Mutating a nanobody against a CTLH domain-containing protein

The target is the CTLH domain-containing protein from Acrocarpospora corrugata.

Target sequence: MAQDKAAEMLRNLVSFLRARSWNDSRRILDEHPELLYSAASDMLAIMIQDPQTTAMVYPGLSQAKRDPLLREHLGLLRRCREVGVGRAFAELEGR

Starting nanobody, numbered sequentially along the chain: QVQLVESGGGLVQAGGSLRLSCAASGSISSFFHIGWYRQAPGKERELVAAIFGSGRGKYYADSVKGRFTISRDNAKNTVYLQMNSLKPEDTAVYYCAALYLDEDYDYWGQGTQVTVSS

Here is the predicted structure of the unmutated complex.
């Protein structure tokens, strides 16, 4: 069955949040540029306010560990929109 | 297996209102996300509004903010889309869809037509 691009954006957002390395995070953004649209960051901002939903994304983490991780990814998406993926990840590696 | 059935579509004049329903055969609290999508002829399907598993998180596309409201009734396993101040550009087939994170497949209804005349 063919997957709809709009429906796939949310799955790709969760894959981005679950990436095990920043190299994988960058690869996911390069492959799925729709994650740079405001819809993805808006959804992530909404999800952060809902611990029941974020527990589904990271079922093995406490809320105290999930919140900083989710906010870091939100900040990264927003920065990628401001300066481009390459520059944003270069800034991240310089930390 | 989950089945989703949309209802409430129809023909309405611009400025009018419709309420869409999406009845689910399973618990809607178990979904990561349940949302309303629409597809107009010749256009790609777009997400219009969504509600996350707890019912607290709600998303709206910019084109419908302030006009559409998503809600749910857990006792009836039903998600609603209240559509107010309808415009001809809202004309589309509206689908509800539900997503579990641990599955590769989304659950989709068959769609309900909304036609807004000038």
């Amino acid at each position: 069955m063919a997957q709809d691009k709009a429906a796939e954006m949310l799955r790709n957002l969760v894959s981005f949040l679950r990436a095990r390395s920043w190299n994988d995070s960058r690869r996911i953004l390069d492959e799925h540029p729709e994650l740079l649209y405001s819809a993805a960051s808006d959804m992530l901002a909404i999800m952060i306010q809902d611990p029941q939903t974020t527990a589904m994304v990271y079922p093995g983490l406490s809320q105290a560990k999930r919140d900083p991780l989710l906010r870091e990814h939100l900040g990264l998406l927003r920065r990628c929109r401001e300066v481009g993926v390459g520059r944003a990840f270069a800034e991240l590696e310089g930390r | 297996q989950v089945q989703l059935v949309e209802s409430g579509g129809g023909l309405v004049q611009a400025g009018g209102s419709l309420r869409l329903s999406c009845a689910a055969s399973g618990s809607i609290s178990s979904f990561f996300h349940i949302g309303w999508y629409r597809q107009a002829p010749g256009k790609e399907r777009e997400l219009v509004a969504a509600i996350f598993g707890s019912g607290r998180g709600k998303y709206y596309a910019d084109s419908v903010k302030g006009r559409f409201t998503i809600s749910r009734d857990n006792a009836k396993n039903t998600v609603y889309l209240q559509m107010n101040s309808l415009k001809p550009e809202d004309t589309a087939v509206y689908y509800c869809a539900a997503l579990y994170l641990d599955e590769d497949y989304d659950y989709w209804g068959q769609g309900t037509q909304v036609t807004v005349s000038s």

All structures and binding effects described here are computational predictions, not measurements.

1. The first variant is F32L, in the nanobody's CDR1, where the phenylalanine lies against a largely hydrophobic patch of target L10, V14, M47, T53, M56 and V57. The modelled interface deteriorates. With leucine there is no reliable binding pose, so new contacts cannot be read. Leucine is hydrophobic too, but probably too small to cover a patch this broad. The starting sequence remains the working design.

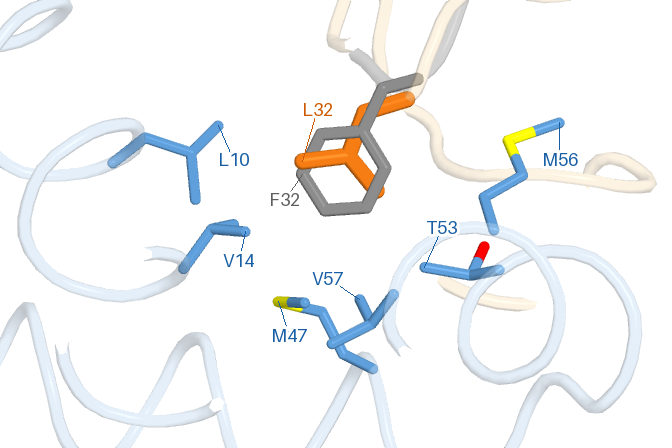
F32L beside target L10, V14, M47, T53, M56 and V57, with the old side chain gray, the new one orange and target residues blue. Throughout, dashed lines are the polar contacts of just the one model drawn; the discussion ignores those that don't recur across predictions.

2. F32R replaces the same ring, which faces the target's L10, V14, M47 and their neighbours, with a long cationic side chain. This is predicted to destabilize the complex severely, and F32 stays. The pose is again uncertain, but burying a charge among nonpolar groups would plausibly add a desolvation cost to the loss of the ring.

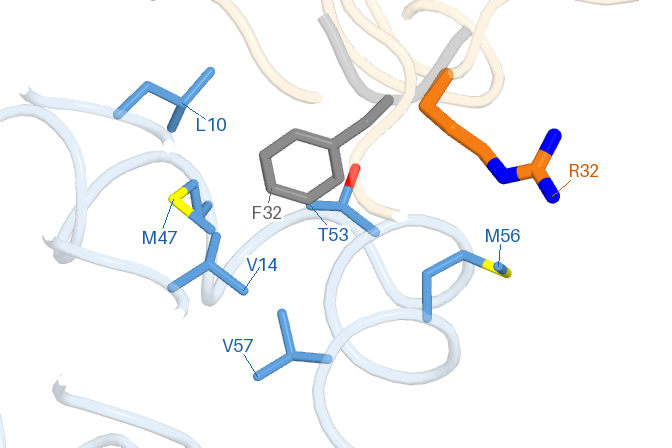
F32R with target L10, V14, M47, T53, M56 and V57.

3. D106T, in CDR3, changes an aspartate that forms a salt bridge with target R11. The modelled interface is about as good as before. Threonine hydrogen-bonds to R11 instead, while nanobody L101 loses contact with target V57. A neutral polar partner apparently serves the arginine about as well as a charged one here. The working design keeps D106.

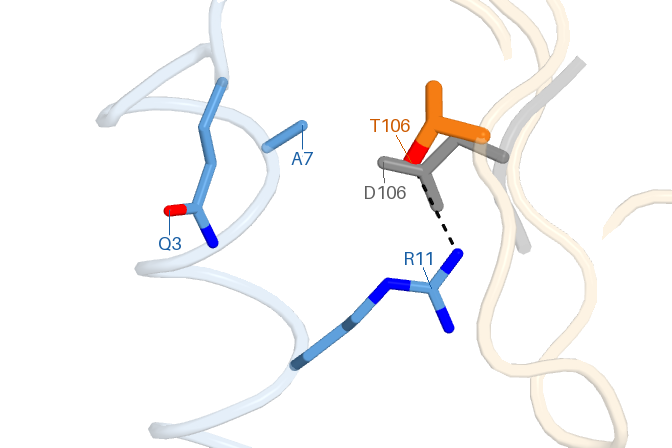
D106T with target Q3, A7 and R11.

4. L99M alters a CDR3 leucine that rests against target L10 and R11. The mutation is predicted to stabilize the complex and enters the working design. Methionine has the same two neighbours, so the contacts alone do not explain the gain. Its longer, unbranched side chain may fit better between L10 and the aliphatic stem of R11.

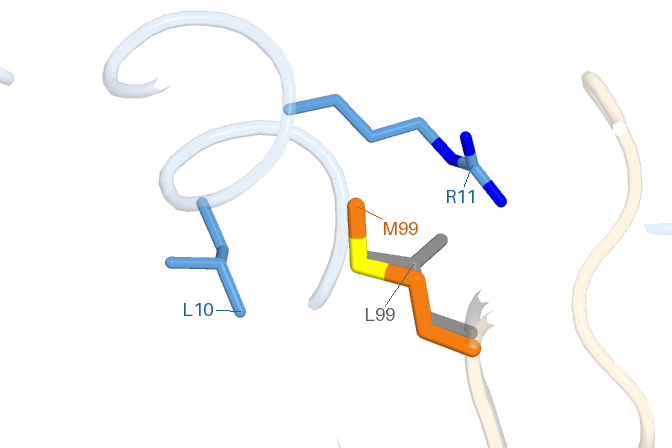
L99M with target L10 and R11.

5. D104Y puts an aromatic ring on a CDR3 residue that only grazes target R11. Predicted binding hardly changes. The tyrosine hydrogen-bonds to R11 through its backbone, which requires no ring, so this side chain probably matters little to the interface. The mutation is not kept.

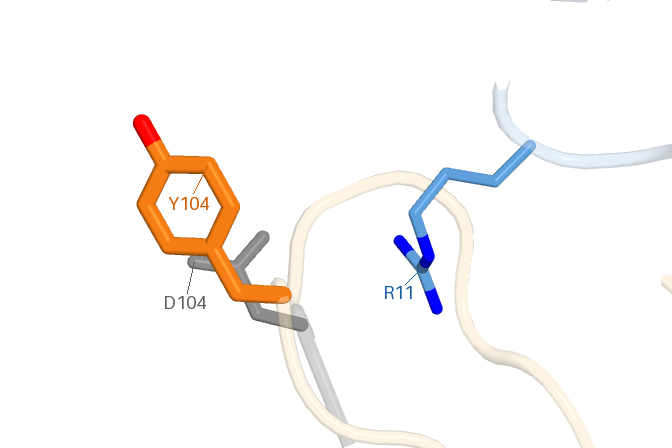
D104Y with target R11.

6. S29F+E103S changes a CDR1 serine in marginal contact with target M56 and a CDR3 glutamate whose backbone hydrogen-bonds to target R11. The modelled interface deteriorates sharply, and the pair is dropped. S103 preserves the backbone bond, while F29 merely brushes target Q52. The ring may disturb CDR1, or the lost negative charge may matter near R11, but this variant cannot separate the two.

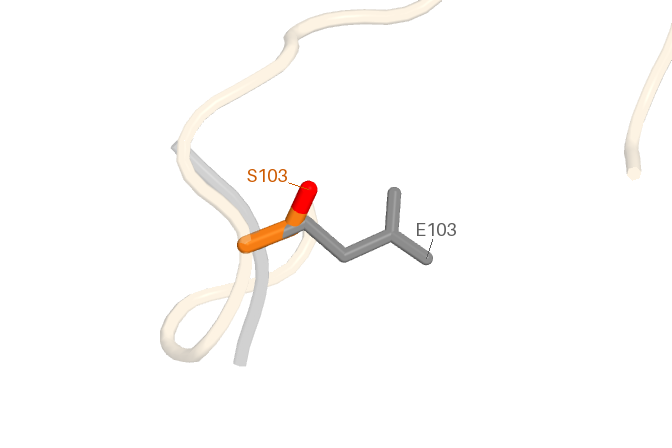
E103S, with no target residue close enough to be drawn.

7. F32Y+L101F enlarges two nanobody residues that share a target surface: F32 covers the patch running from L10 to V57, and L101, in CDR3, meets V14, M56 and V57. A large destabilization is predicted, and neither mutation is kept. No trustworthy pose emerges. A buried hydroxyl at 32, crowding at 101 or both could be responsible.

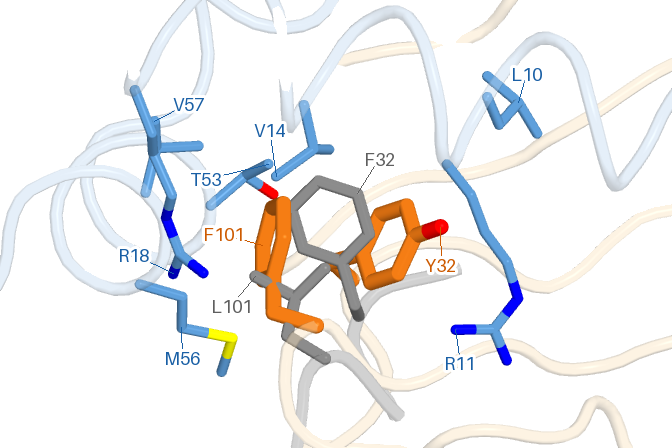
F32Y+L101F with target L10, R11, V14, R18, T53, M56 and V57.

8. R56N shortens and neutralizes a CDR2 arginine that makes only glancing contact with target D50. The modelled interface is essentially unchanged. Asparagine is just as loosely associated with D50, which suggests that the opposite charges contribute little as a pair. R56 stays in the working design.

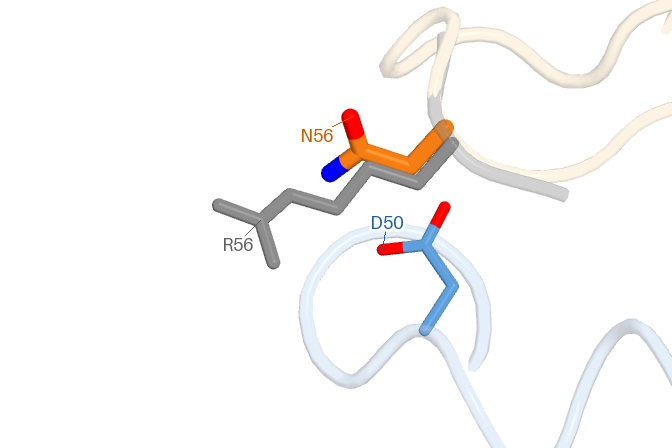
R56N with target D50.

9. S54N changes a CDR2 serine that hydrogen-bonds to the target's loop residue D50 through both backbone and side chain, and also contacts target Q52. The prediction is a less stable complex, so S54 is retained. Asparagine still lies against Q52, but the bonds to D50 are gone. The short hydroxyl probably suits a geometry that the longer amide cannot reproduce.

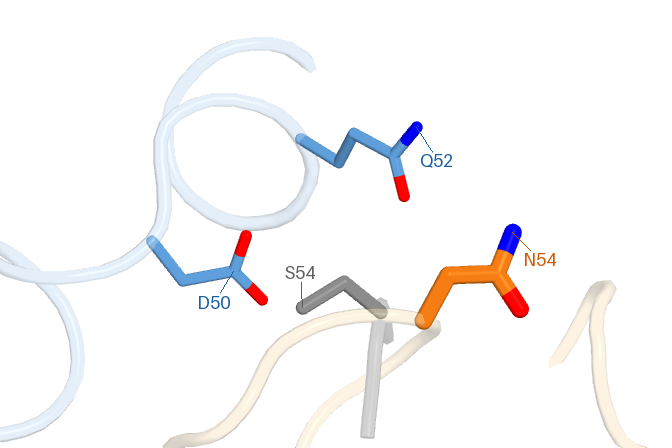
S54N with target D50 and Q52.

10. F52Y+G57N alters two CDR2 residues: F52 sits against target I46, M47 and T53, and G57 lies at the margin of target I46 and D50. The modelled interface deteriorates badly, and the pair is set aside. The pose is too uncertain to interpret. A hydroxyl may be unwelcome in the nonpolar surroundings of F52, or the loop may need glycine's flexibility.

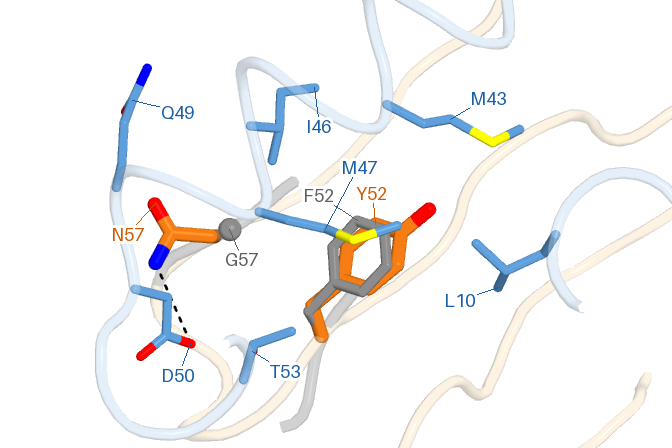
F52Y+G57N with target L10, M43, I46, M47, Q49, D50 and T53.

11. M99W puts an indole in place of the methionine that contacts target L10 and R11. This is predicted to destabilize the complex, and M99 stays. Tryptophan keeps both contacts and reaches target V14, but nanobody D62 now sits close to the like-charged target D42. The rigid bulk may shift the nanobody enough to outweigh the added contact.

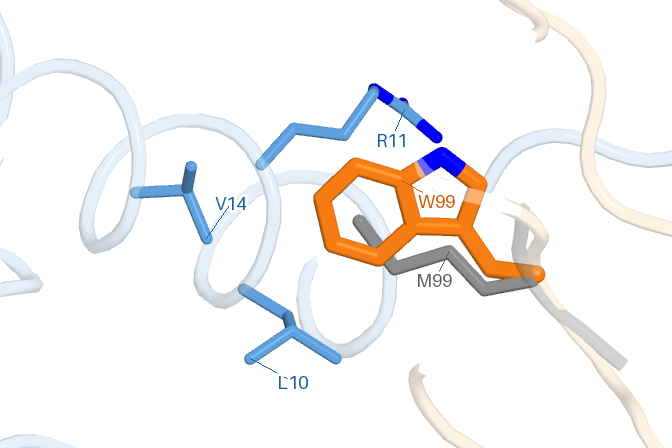
M99W with target L10, R11 and V14.

12. Y100R changes a CDR3 tyrosine that engages target R11 through a backbone hydrogen bond. The modelled interface improves, and R100 joins M99 in the working design. The backbone bond persists and the new side chain gains no target partner, while nanobody F32 loses target V57 and nanobody F52 loses target I46. These contacts do not account for the gain, which may come indirectly from the shape of CDR3.

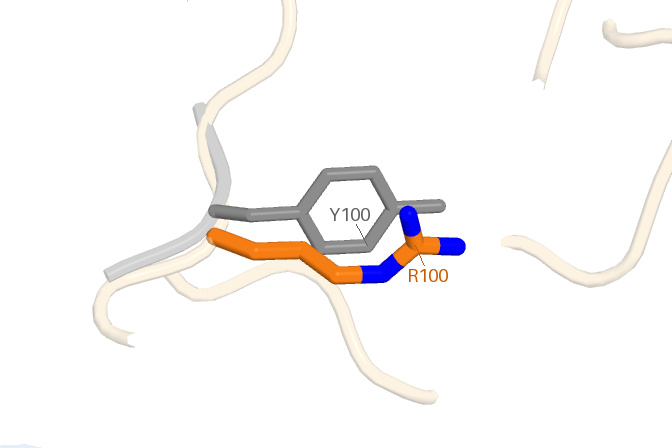
Y100R, with no target residue near enough to be drawn.

13. L101N swaps the leucine lying against target V14, M56 and V57 for a polar residue of similar size. The complex is predicted to be much less stable, and L101 is retained. Asparagine hydrogen-bonds to the backbone of M56 but gives up the hydrophobic contacts, and nanobody R100 and E103 lose their backbone bonds to target R11. Added contacts from nanobody F32, F52 and W108 do not compensate. The leucine probably both covers the nonpolar patch and holds CDR3 in position.

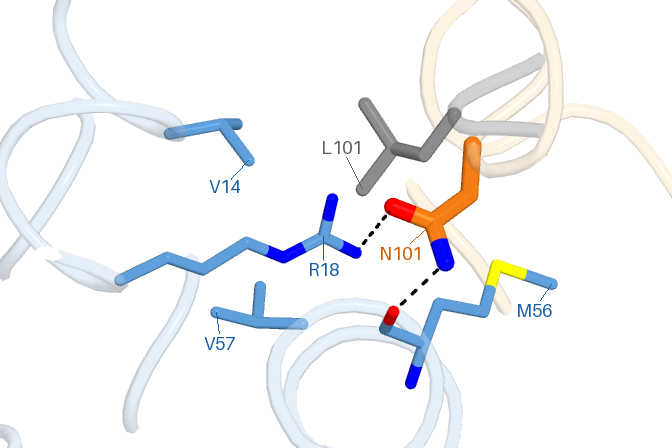
L101N with target V14, R18, M56 and V57.

14. S29I places a branched hydrophobic residue at the CDR1 serine that skims target M56. The modelled interface deteriorates markedly, so S29 stays. Isoleucine finds no consistent target contact, and the pose shifts: nanobody F32 loses target V14, M47 and T53, although nanobody F52, G53 and L101 gain contacts. Together with variant 6, this suggests that hydrophobic bulk at 29 upsets the way CDR1 meets the target.

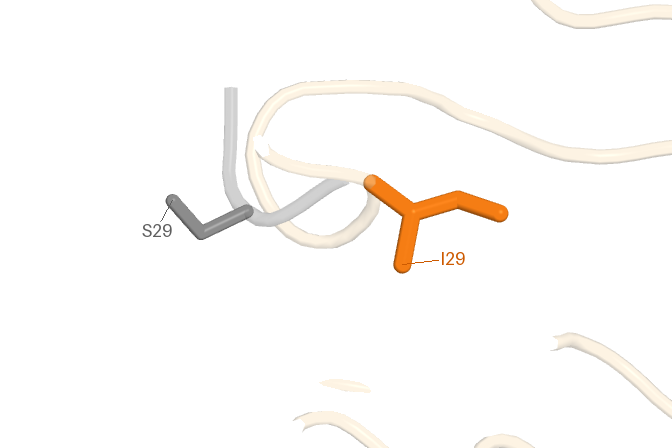
S29I, with the old nanobody laid onto the new pose and no target residue close enough to be drawn.

15. F52L+Y59H shrinks two CDR2 aromatics. In the working design, F52 contacts target L10, M43, M47 and T53, and Y59 contacts target A39, M43 and I46. The pair is predicted to destabilize the complex strongly and is dropped. L52 meets I46, M47, D50 and T53 but not L10 or M43, and H59 keeps M43 and I46. Nanobody F32 regains target V57, but nanobody L47 leaves M43, and G53 and S54 lose backbone bonds to target T53 and D50, respectively. CDR2 appears to sit differently, through either mutation or both.

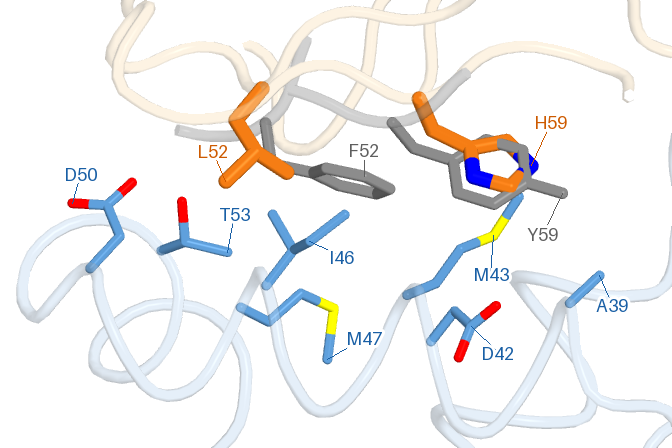
F52L+Y59H with target A39, D42, M43, I46, M47, D50 and T53.

16. I34M+Y59H combines a change at a CDR1 isoleucine that has no consistent target contact with histidine in place of the tyrosine facing target A39, M43 and I46. The modelled interface improves, and both mutations enter the working design. M34 also stays clear of the target, H59 contacts A39 and M43, and nanobody F52 loses target T53. The contacts offer no clear explanation, and neither mutation can take the credit alone, though M34 might adjust the nanobody's core beneath the loops. Since H59 is tolerated here, F52L becomes the likelier cause of the loss in variant 15.

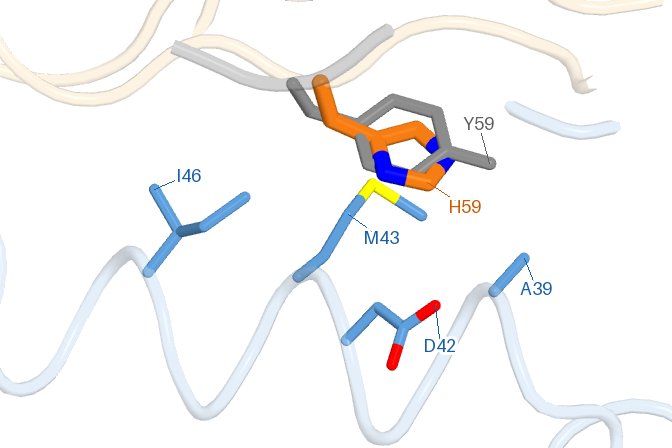
Y59H with target A39, D42, M43 and I46.

The best design overall is I34M+Y59H+L99M+Y100R. Its interface is modelled with confidence and predicted to be far better than the starting one.

Final sequence: QVQLVESGGGLVQAGGSLRLSCAASGSISSFFHMGWYRQAPGKERELVAAIFGSGRGKHYADSVKGRFTISRDNAKNTVYLQMNSLKPEDTAVYYCAAMRLDEDYDYWGQGTQVTVSS

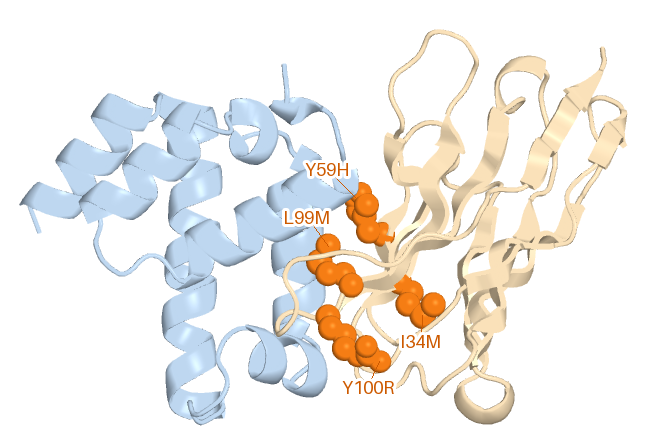
The final complex, with the target pale blue, the nanobody pale orange and side chains that differ from the start as orange spheres.

For this target, the predictions favor well-fitted hydrophobic side chains over the helical surface formed by its L10, V14, M43, M47, M56 and V57. On the nanobody, that means phenylalanine at 32 and probably 52, leucine at 101, and flexible methionine at 99 in preference to leucine or tryptophan. Framework Y37, L47 and W108, never varied here, extend the cover to target A6, A7 and M43.

The polar contacts centre on target D50, which favors serine at nanobody position 54, and target R11, which bonds to the CDR3 backbone and accepts aspartate or threonine at 106. Positions 56 and 104 look tolerant. R100 and the M34 and H59 pair are favored for reasons the contacts leave open. The models argue against shrinking or charging position 32, making 101 polar, lengthening 54, and adding hydrophobic bulk at 29.